Fitting a nanobody to a mixed polar and nonpolar surface on PhoP

A surface that mixes exposed hydrophobic groups with charges of both signs poses a double problem: a binder must cover the greasy parts while finding partners for the polar groups it takes away from water. Our target, the Bacillota transcriptional regulator PhoP, offers such a surface across helices, strands and loops. The structures and outcomes that follow are model predictions, plausible but never checked by measurement.

The target sequence is MIESVLAALKTGRNIYCDEKNINPLKMHYGDIVILLATRELFRKQKKIDLSFTEFEILHLLMRSPGRVFSKEQIYDIIWNEPYSGDYNVVMRHICNIREKIEDDPRHPVYIQTVRGVGYRFNGNLGSE

The starting nanobody is QVQLQESGGGLVQAGGSLRLSCAVSGITVSRLWMYWYRQAPGKQRELVAIIYNDGFTSYADSAKGRFTISRDNTKNTVYLQMDNLKPEDTAVYYCNAARLGDDYWGQGTQVTVSS

Co-folded model of the target and the binder:
Amino acid sequence: MIESVLAALKTGRNIYCDEKNINPLKMHYGDIVILLATRELFRKQKKIDLSFTEFEILHLLMRSPGRVFSKEQIYDIIWNEPYSGDYNVVMRHICNIREKIEDDPRHPVYIQTVRGVGYRFNGNLGSE
Amino acid sequence: QVQLQESGGGLVQAGGSLRLSCAVSGITVSRLWMYWYRQAPGKQRELVAIIYNDGFTSYADSAKGRFTISRDNTKNTVYLQMDNLKPEDTAVYYCNAARLGDDYWGQGTQVTVSS
Repeated sequence: MIESVLAALKTGRNIYCDEKNINPLKMHYGDIVILLATRELFRKQKKIDLSFTEFEILHLLMRSPGRVFSKEQIYDIIWNEPYSGDYNVVMRHICNIREKIEDDPRHPVYIQTVRGVGYRFNGNLGSE
Repeated sequence: QVQLQESGGGLVQAGGSLRLSCAVSGITVSRLWMYWYRQAPGKQRELVAIIYNDGFTSYADSAKGRFTISRDNTKNTVYLQMDNLKPEDTAVYYCNAARLGDDYWGQGTQVTVSS
């Protein structure tokens, strides 16, 4: 293994990397802060309650801002069990997350839909 | 029934290494979000490391660069390799597993780092 095509090598393989490939337990984009240790979400310093599944979907998208995940990909990662034929459960969870974190869920800023492809966490949010 | 069983703790000199194991029974480990926590005397339990069901990993600042979480699906076991141990790493270490709202805990294993 050469040191760090690290994104490609993180796809579930055991990789013994030097100290530089460690993901933080606190993530901050725009007005959103998540704490992985406690599964707490804050927006503008106000706590927002998410279910386990809602939190894990949001975190999955936040791990790669700007990357589009299809609903099938989100389902396969989060549910990780034999496919039940209802990827629409992903859409329902996205809707619920937006209702909790977006100022206007009809015009979302954080979780964006890429029509015909899937969902992404906005890659153009800066730390503030 | 899902059960988690830690092992590999003990007494070690500062600068030394230990590998903790968390054997999982009752469910395949790749379906679980797996965590290592620790609790030092008189302190609250704190998260040390996570390995997600898809293999992605995250670490607390105190563990960065010294600890490595890993998973062996054939042995249904999660590991915490702890290198360059310091006296402040002395604690009971717990493995914890989560899946879609379910939560499972091991009994803990004592790690003592002497100066």

Numbering runs sequentially along each chain, without an antibody scheme. At the outset, binder Trp33 in CDR1 lies against target Phe52, Glu56 and Ile78, while the binder's CDR2 reaches target Asn23, His59 and Arg63. Each variant is compared with the parent, the best design so far.

With R31E, Y52P and G101L, predicted affinity falls sharply. In the parent, binder Tyr52 in CDR2 rests on target His59, Arg31 in CDR1 grazes target Asn80 and Glu81, and Gly101 in CDR3 brushes target Phe52. The variant has no reliable docking. Glutamate may repel Glu81, or proline may distort CDR2, but the swaps cannot be separated.

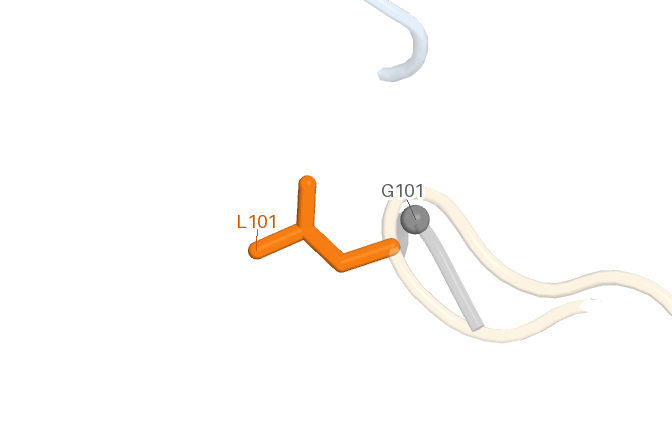
G101L on the parent's pose, with no target residue near enough to draw; close-ups show old side chains in gray, new ones in orange and target residues in blue. Dashes in these pictures mark polar contacts in a single prediction; the text counts only contacts that most of the models share.

Combining Y35K, S58K and R99Y is computed to be strongly unfavorable. Binder Tyr35 in CDR1 ordinarily hydrogen-bonds to target Arg39, Ser58 in CDR2 touches target Asn23, and Arg99 in CDR3 engages the target's Trp79 backbone and Glu81. No convincing complex remains, perhaps partly because a lysine now faces Arg39.

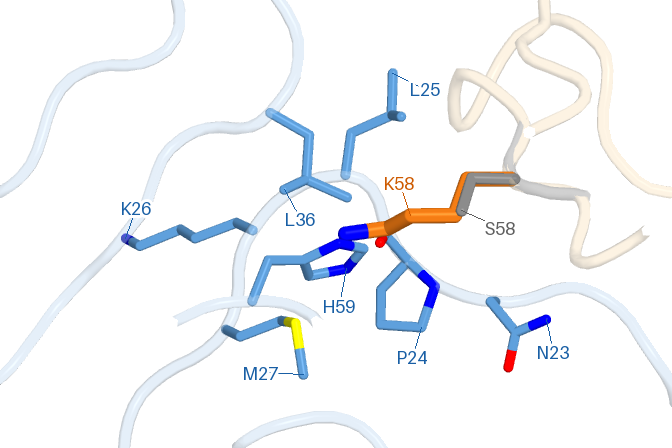
S58K on the parent's pose, near target Asn23, Leu25 and Leu36.

N53V with A98F is expected to hurt badly, leaving the binding mode unresolved. Valine lacks the amide with which binder Asn53 in CDR2 can hydrogen-bond to the target's Ile77 backbone. Phenylalanine may also be too large where CDR3's Ala98 meets target Phe52.

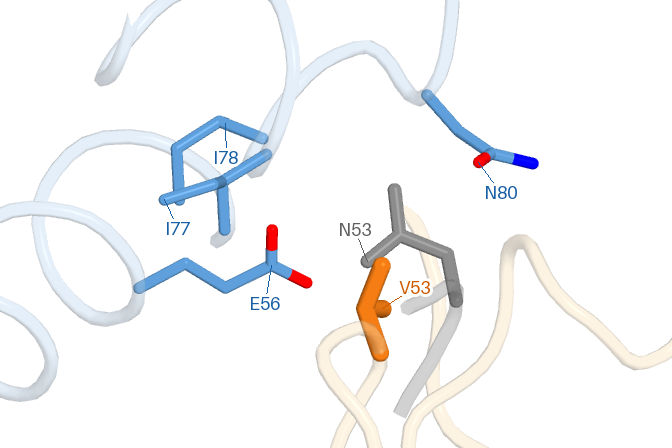
N53V beside target Glu56, Ile77, Ile78 and Asn80.

With S58A alone, predicted affinity rises. Binder residue 58 trades its packing on target Asn23 for a light touch on Leu25, and binder Arg31 settles against target Asn80. A small nonpolar group plausibly suits the neighboring leucine better than a hydroxyl does. This variant becomes the parent.

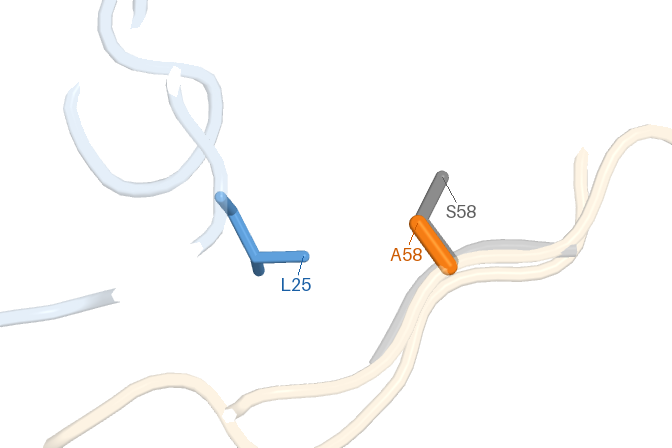
S58A and target Leu25, with the old binder laid onto the new pose.

The CDR2 pair I50V and Y52F is computed to be highly unfavorable. Binder Ile50 covers target Leu25 and Leu36, and Tyr52 lies against target Glu56 and His59. Removing just a methylene and a hydroxyl leaves no dependable pose, so even conservative swaps can matter, though either could be responsible.

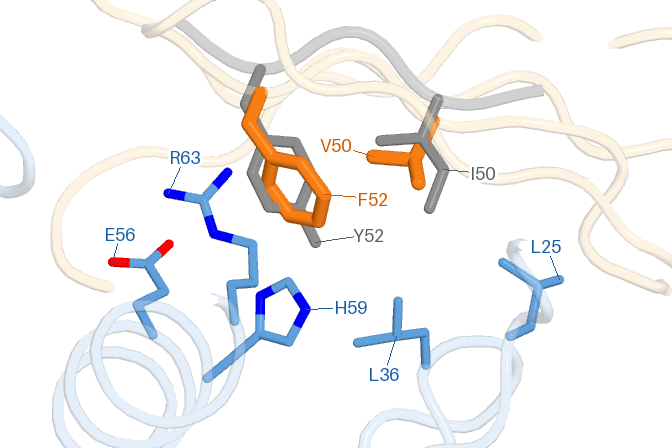
Y52F and I50V among target Leu25, Leu36, Glu56 and His59.

For R31N with L32K, predicted affinity falls steeply. Both CDR1 residues lie by target Asn80, Arg31 packing against it and Leu32 only skimming it. These modest contacts do not explain why the model can no longer place the binder.

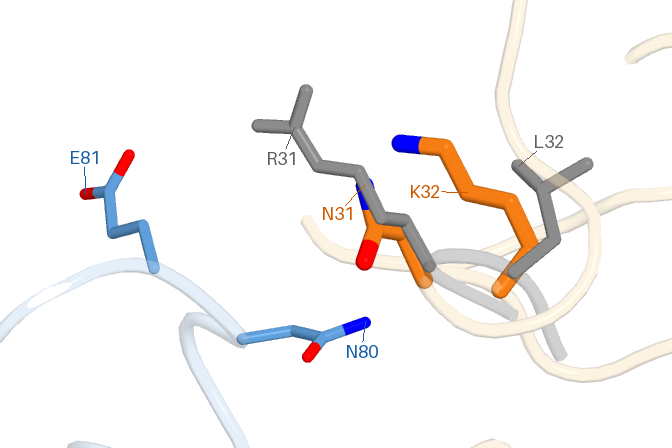
R31N and L32K on the parent's pose, near target Asn80 and Glu81.

L32Y, Y52V and F56R together are expected to hurt greatly, and give no trustworthy complex. Besides enlarging binder residue 32 near target Asn80, they remove two CDR2 rings, Tyr52 from target Glu56 and His59, and Phe56 from His59 and Arg63. Repulsion between the new arginine and Arg63 is one possible cause.

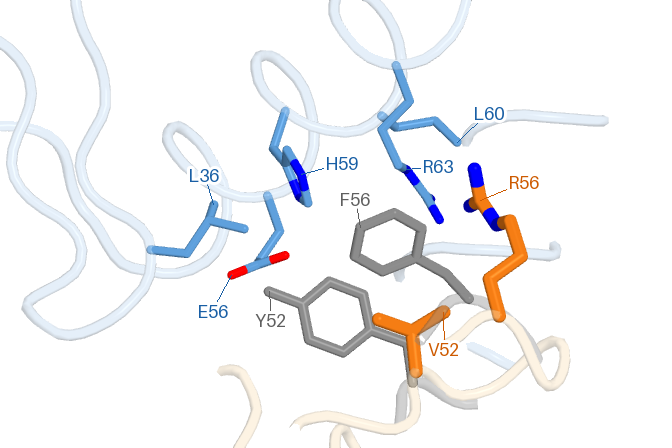
F56R and Y52V on the parent's pose, near target Glu56, His59 and Arg63.

On its own, R99W makes predicted affinity fall a long way. Binder Arg99 hydrogen-bonds to the target's Trp79 backbone and pairs with Glu81, whereas the variant finds no settled position. Tryptophan cannot form that salt bridge, and its rigid bulk may fit poorly here.

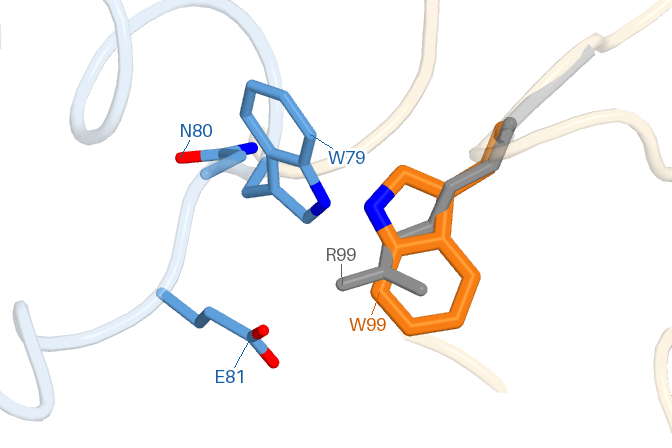
R99W on the parent's pose, beside target Trp79, Asn80 and Glu81.

The swap D54H is computed to be very unfavorable. Binder Asp54 in CDR2 forms a salt bridge with target Arg63 and packs against Ile77. With histidine the docking becomes uncertain, suggesting that a compact negative group is valuable here.

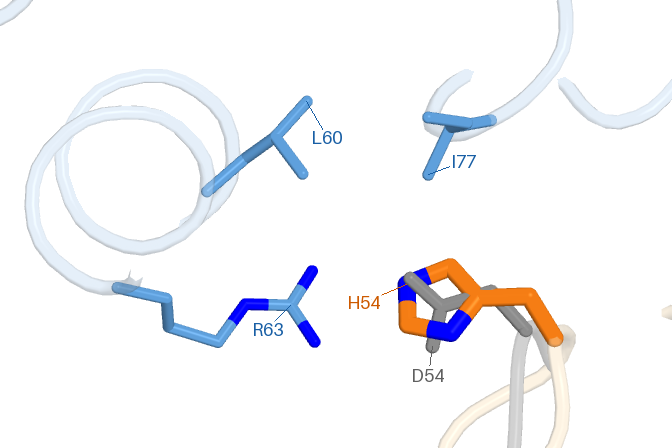
D54H on the parent's pose, near target Leu60, Arg63 and Ile77.

T57I with R99N is expected to help. In CDR2, binder Thr57 has no persistent contact in the parent, but Ile57 makes a backbone hydrogen bond to target Asn23. Asn99 gives up arginine's polar links and only brushes target Phe52. As the binder shifts, its Leu100 gains target Phe52 and Ile78, while Ala98 leaves Phe52. The salt bridge from position 99 is therefore dispensable in this setting, which makes bulk a likelier problem with tryptophan. Both swaps carry forward.

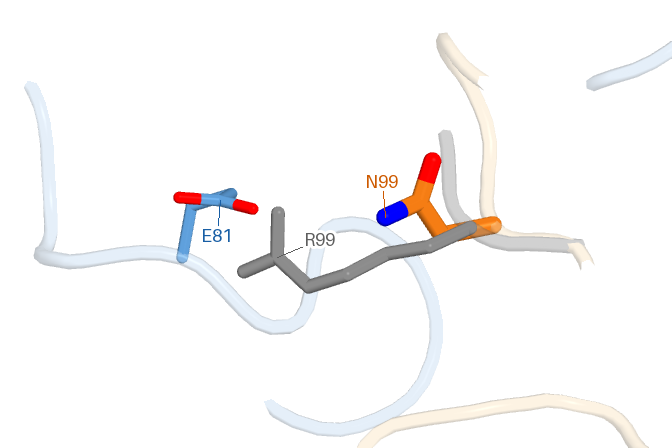
R99N and target Glu81, with the old binder laid onto the new pose.

With F56D and L100R, predicted affinity falls. Binder Asp56 forms a salt bridge with target Arg63, replacing the ring's packing on Asn23, Leu36, His59 and Arg63. In CDR3, Arg100 exchanges leucine's hydrophobic cluster for a salt bridge with target Glu81, a backbone bond to Ile78 and continued packing on Trp79. The binder moves: its Trp33 leaves target Phe52 for His59 and Leu60, Ile50 loses target Leu36, and Asn53 loses its bond to target Ile77. These losses may outweigh the new charge pairs.

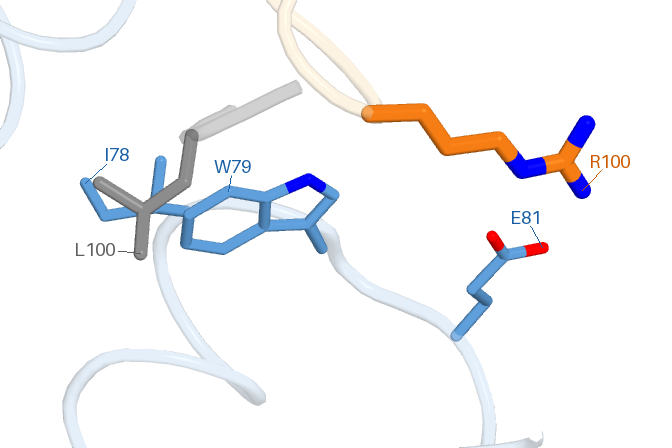
L100R near target Ile78, Trp79 and Glu81, with the old binder laid onto the new pose.

F56V alone is expected to hurt severely, yielding no credible pose. Valine probably can neither span the four target residues that binder Phe56 covers nor compensate by pairing with Arg63.

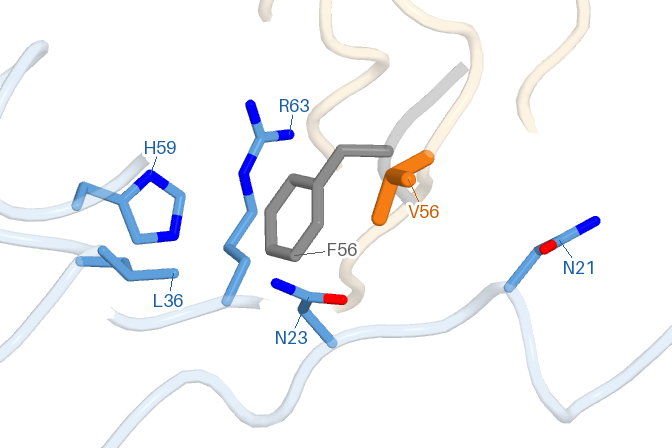
F56V among target Asn21, Asn23, Leu36, His59 and Arg63.

Introducing G55Y is computed to be strongly unfavorable. Binder Gly55 has no lasting target contact, so contacts do not explain the loss of a defined complex. Glycine may permit a CDR2 turn that tyrosine resists.

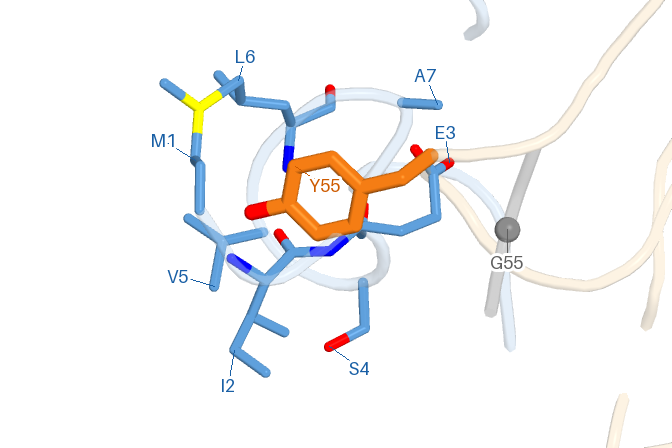
G55Y on the parent's pose, near target residues Met1 through Ala7.

When Y52I accompanies F56D and L100R, predicted affinity rises. Binder Ile52 only grazes target His59 and Arg63, where tyrosine packed on His59. In a shifted pose, Asp56 replaces phenylalanine's broad packing with hydrogen bonds to target Asn23 and the Asn21 backbone, plus the Arg63 salt bridge. Of leucine's partners, Arg100 keeps only target Trp79. Binder Trp33 gains target Leu36 and Arg39, although Ile50 loses target Leu25. Y52I is the sole difference from the earlier F56D and L100R variant, so it tips the balance in this background, perhaps by giving Asp56 room to settle. All three swaps enter the parent.

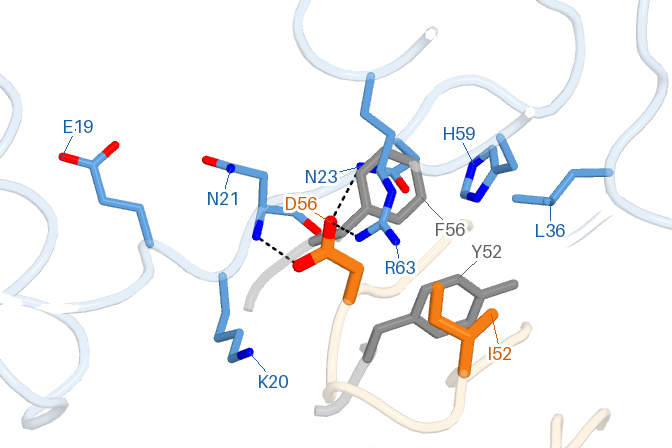
F56D and Y52I near target Asn21, Asn23, His59 and Arg63.

With I52T, predicted affinity falls drastically and no clear pose emerges. The light contacts of binder Ile52 with target His59 and Arg63 hardly account for this. The smaller, polar threonine may support the surrounding loop less well.

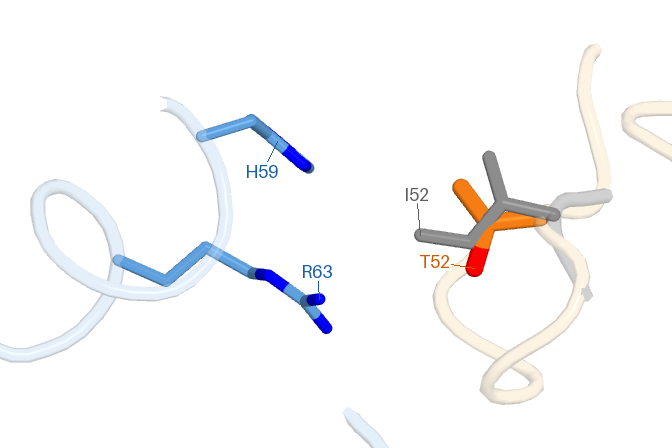
I52T on the parent's pose, beside target His59 and Arg63.

I57V with A58R is expected to hurt considerably. Binder Ile57 now makes backbone-to-backbone bonds with target Asn21 and Asn23 and packs on Ile22, while Ala58 sits against target Leu25. The variant cannot be docked with confidence. Valine could keep the backbone bonds, so crowding by arginine is a plausible but unisolated cause.

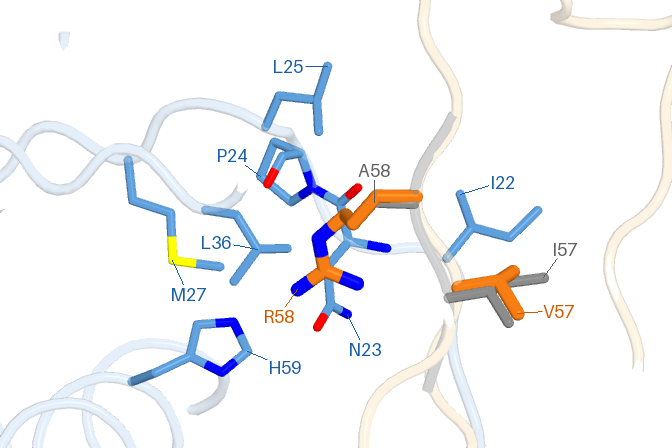
A58R and I57V on the parent's pose, near target Ile22, Asn23 and Leu25.

D102G with D103E is computed to be favorable. Neither CDR3 aspartate holds a steady contact; Gly102 makes none either, and Glu103 just reaches target Arg39. Elsewhere, binder Ile50 gains packing on target Ala37, and Asp56 on target Arg63. The effect may be indirect, and both swaps are kept.

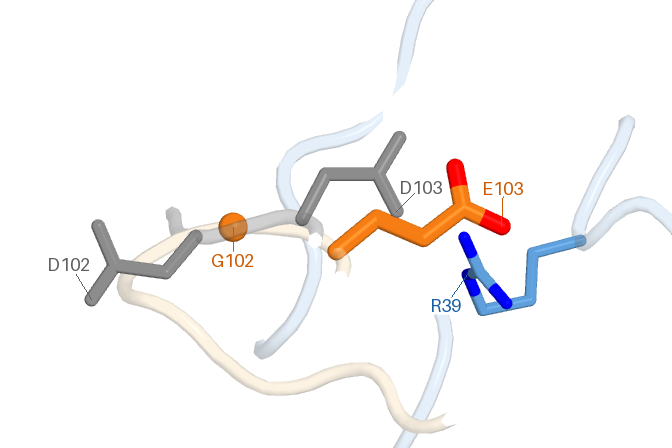
D103E and D102G with target Arg39.

This variant is the best overall, with a confidently modelled interface and predicted affinity far above the start. It carries Y52I, F56D, T57I, S58A, R99N, L100R, D102G and D103E.

Its sequence is QVQLQESGGGLVQAGGSLRLSCAVSGITVSRLWMYWYRQAPGKQRELVAIIINDGDIAYADSAKGRFTISRDNTKNTVYLQMDNLKPEDTAVYYCNAANRGGEYWGQGTQVTVSS

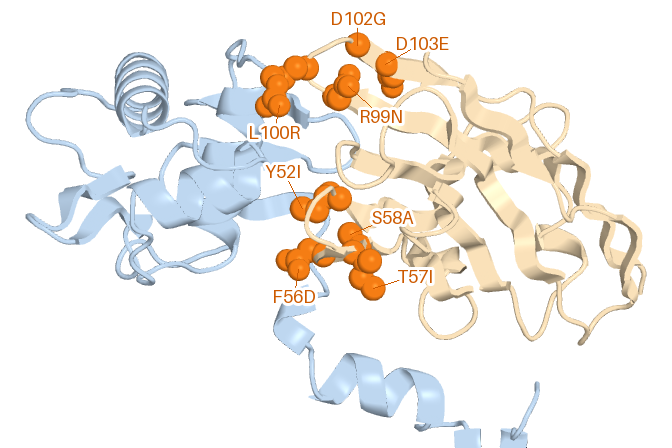
The final complex, with the target pale blue, the binder pale orange and side chains that differ from the start as orange spheres.

The predictions favor a large aromatic at binder position 33, where tryptophan covers target Leu36, Arg39, Phe52, Phe55, Glu56 and His59, flanked by nonpolar Ile50, Leu47 and Ala98. Around it, binder Tyr35, Tyr37 and Asn53 hydrogen-bond to target Arg39 and the backbones of Ala37 and Ile77, respectively. Binder Arg31 and Arg100 pair with target Glu81 and Glu56. These roles come mostly from the modelled structure rather than single swaps.

In CDR2, the predictions favor aspartates at 54 and 56 facing target Arg63, the latter accompanied by isoleucine at 52. They also favor glycine at 55, alanine at 58, and Ile57 lying backbone to backbone with target Asn21 and Asn23. They argue against threonine at 52, histidine at 54, tyrosine at 55, valine at 56 and tryptophan at 99, and against adding salt bridges without regard to the packing and hydrogen bonds they displace.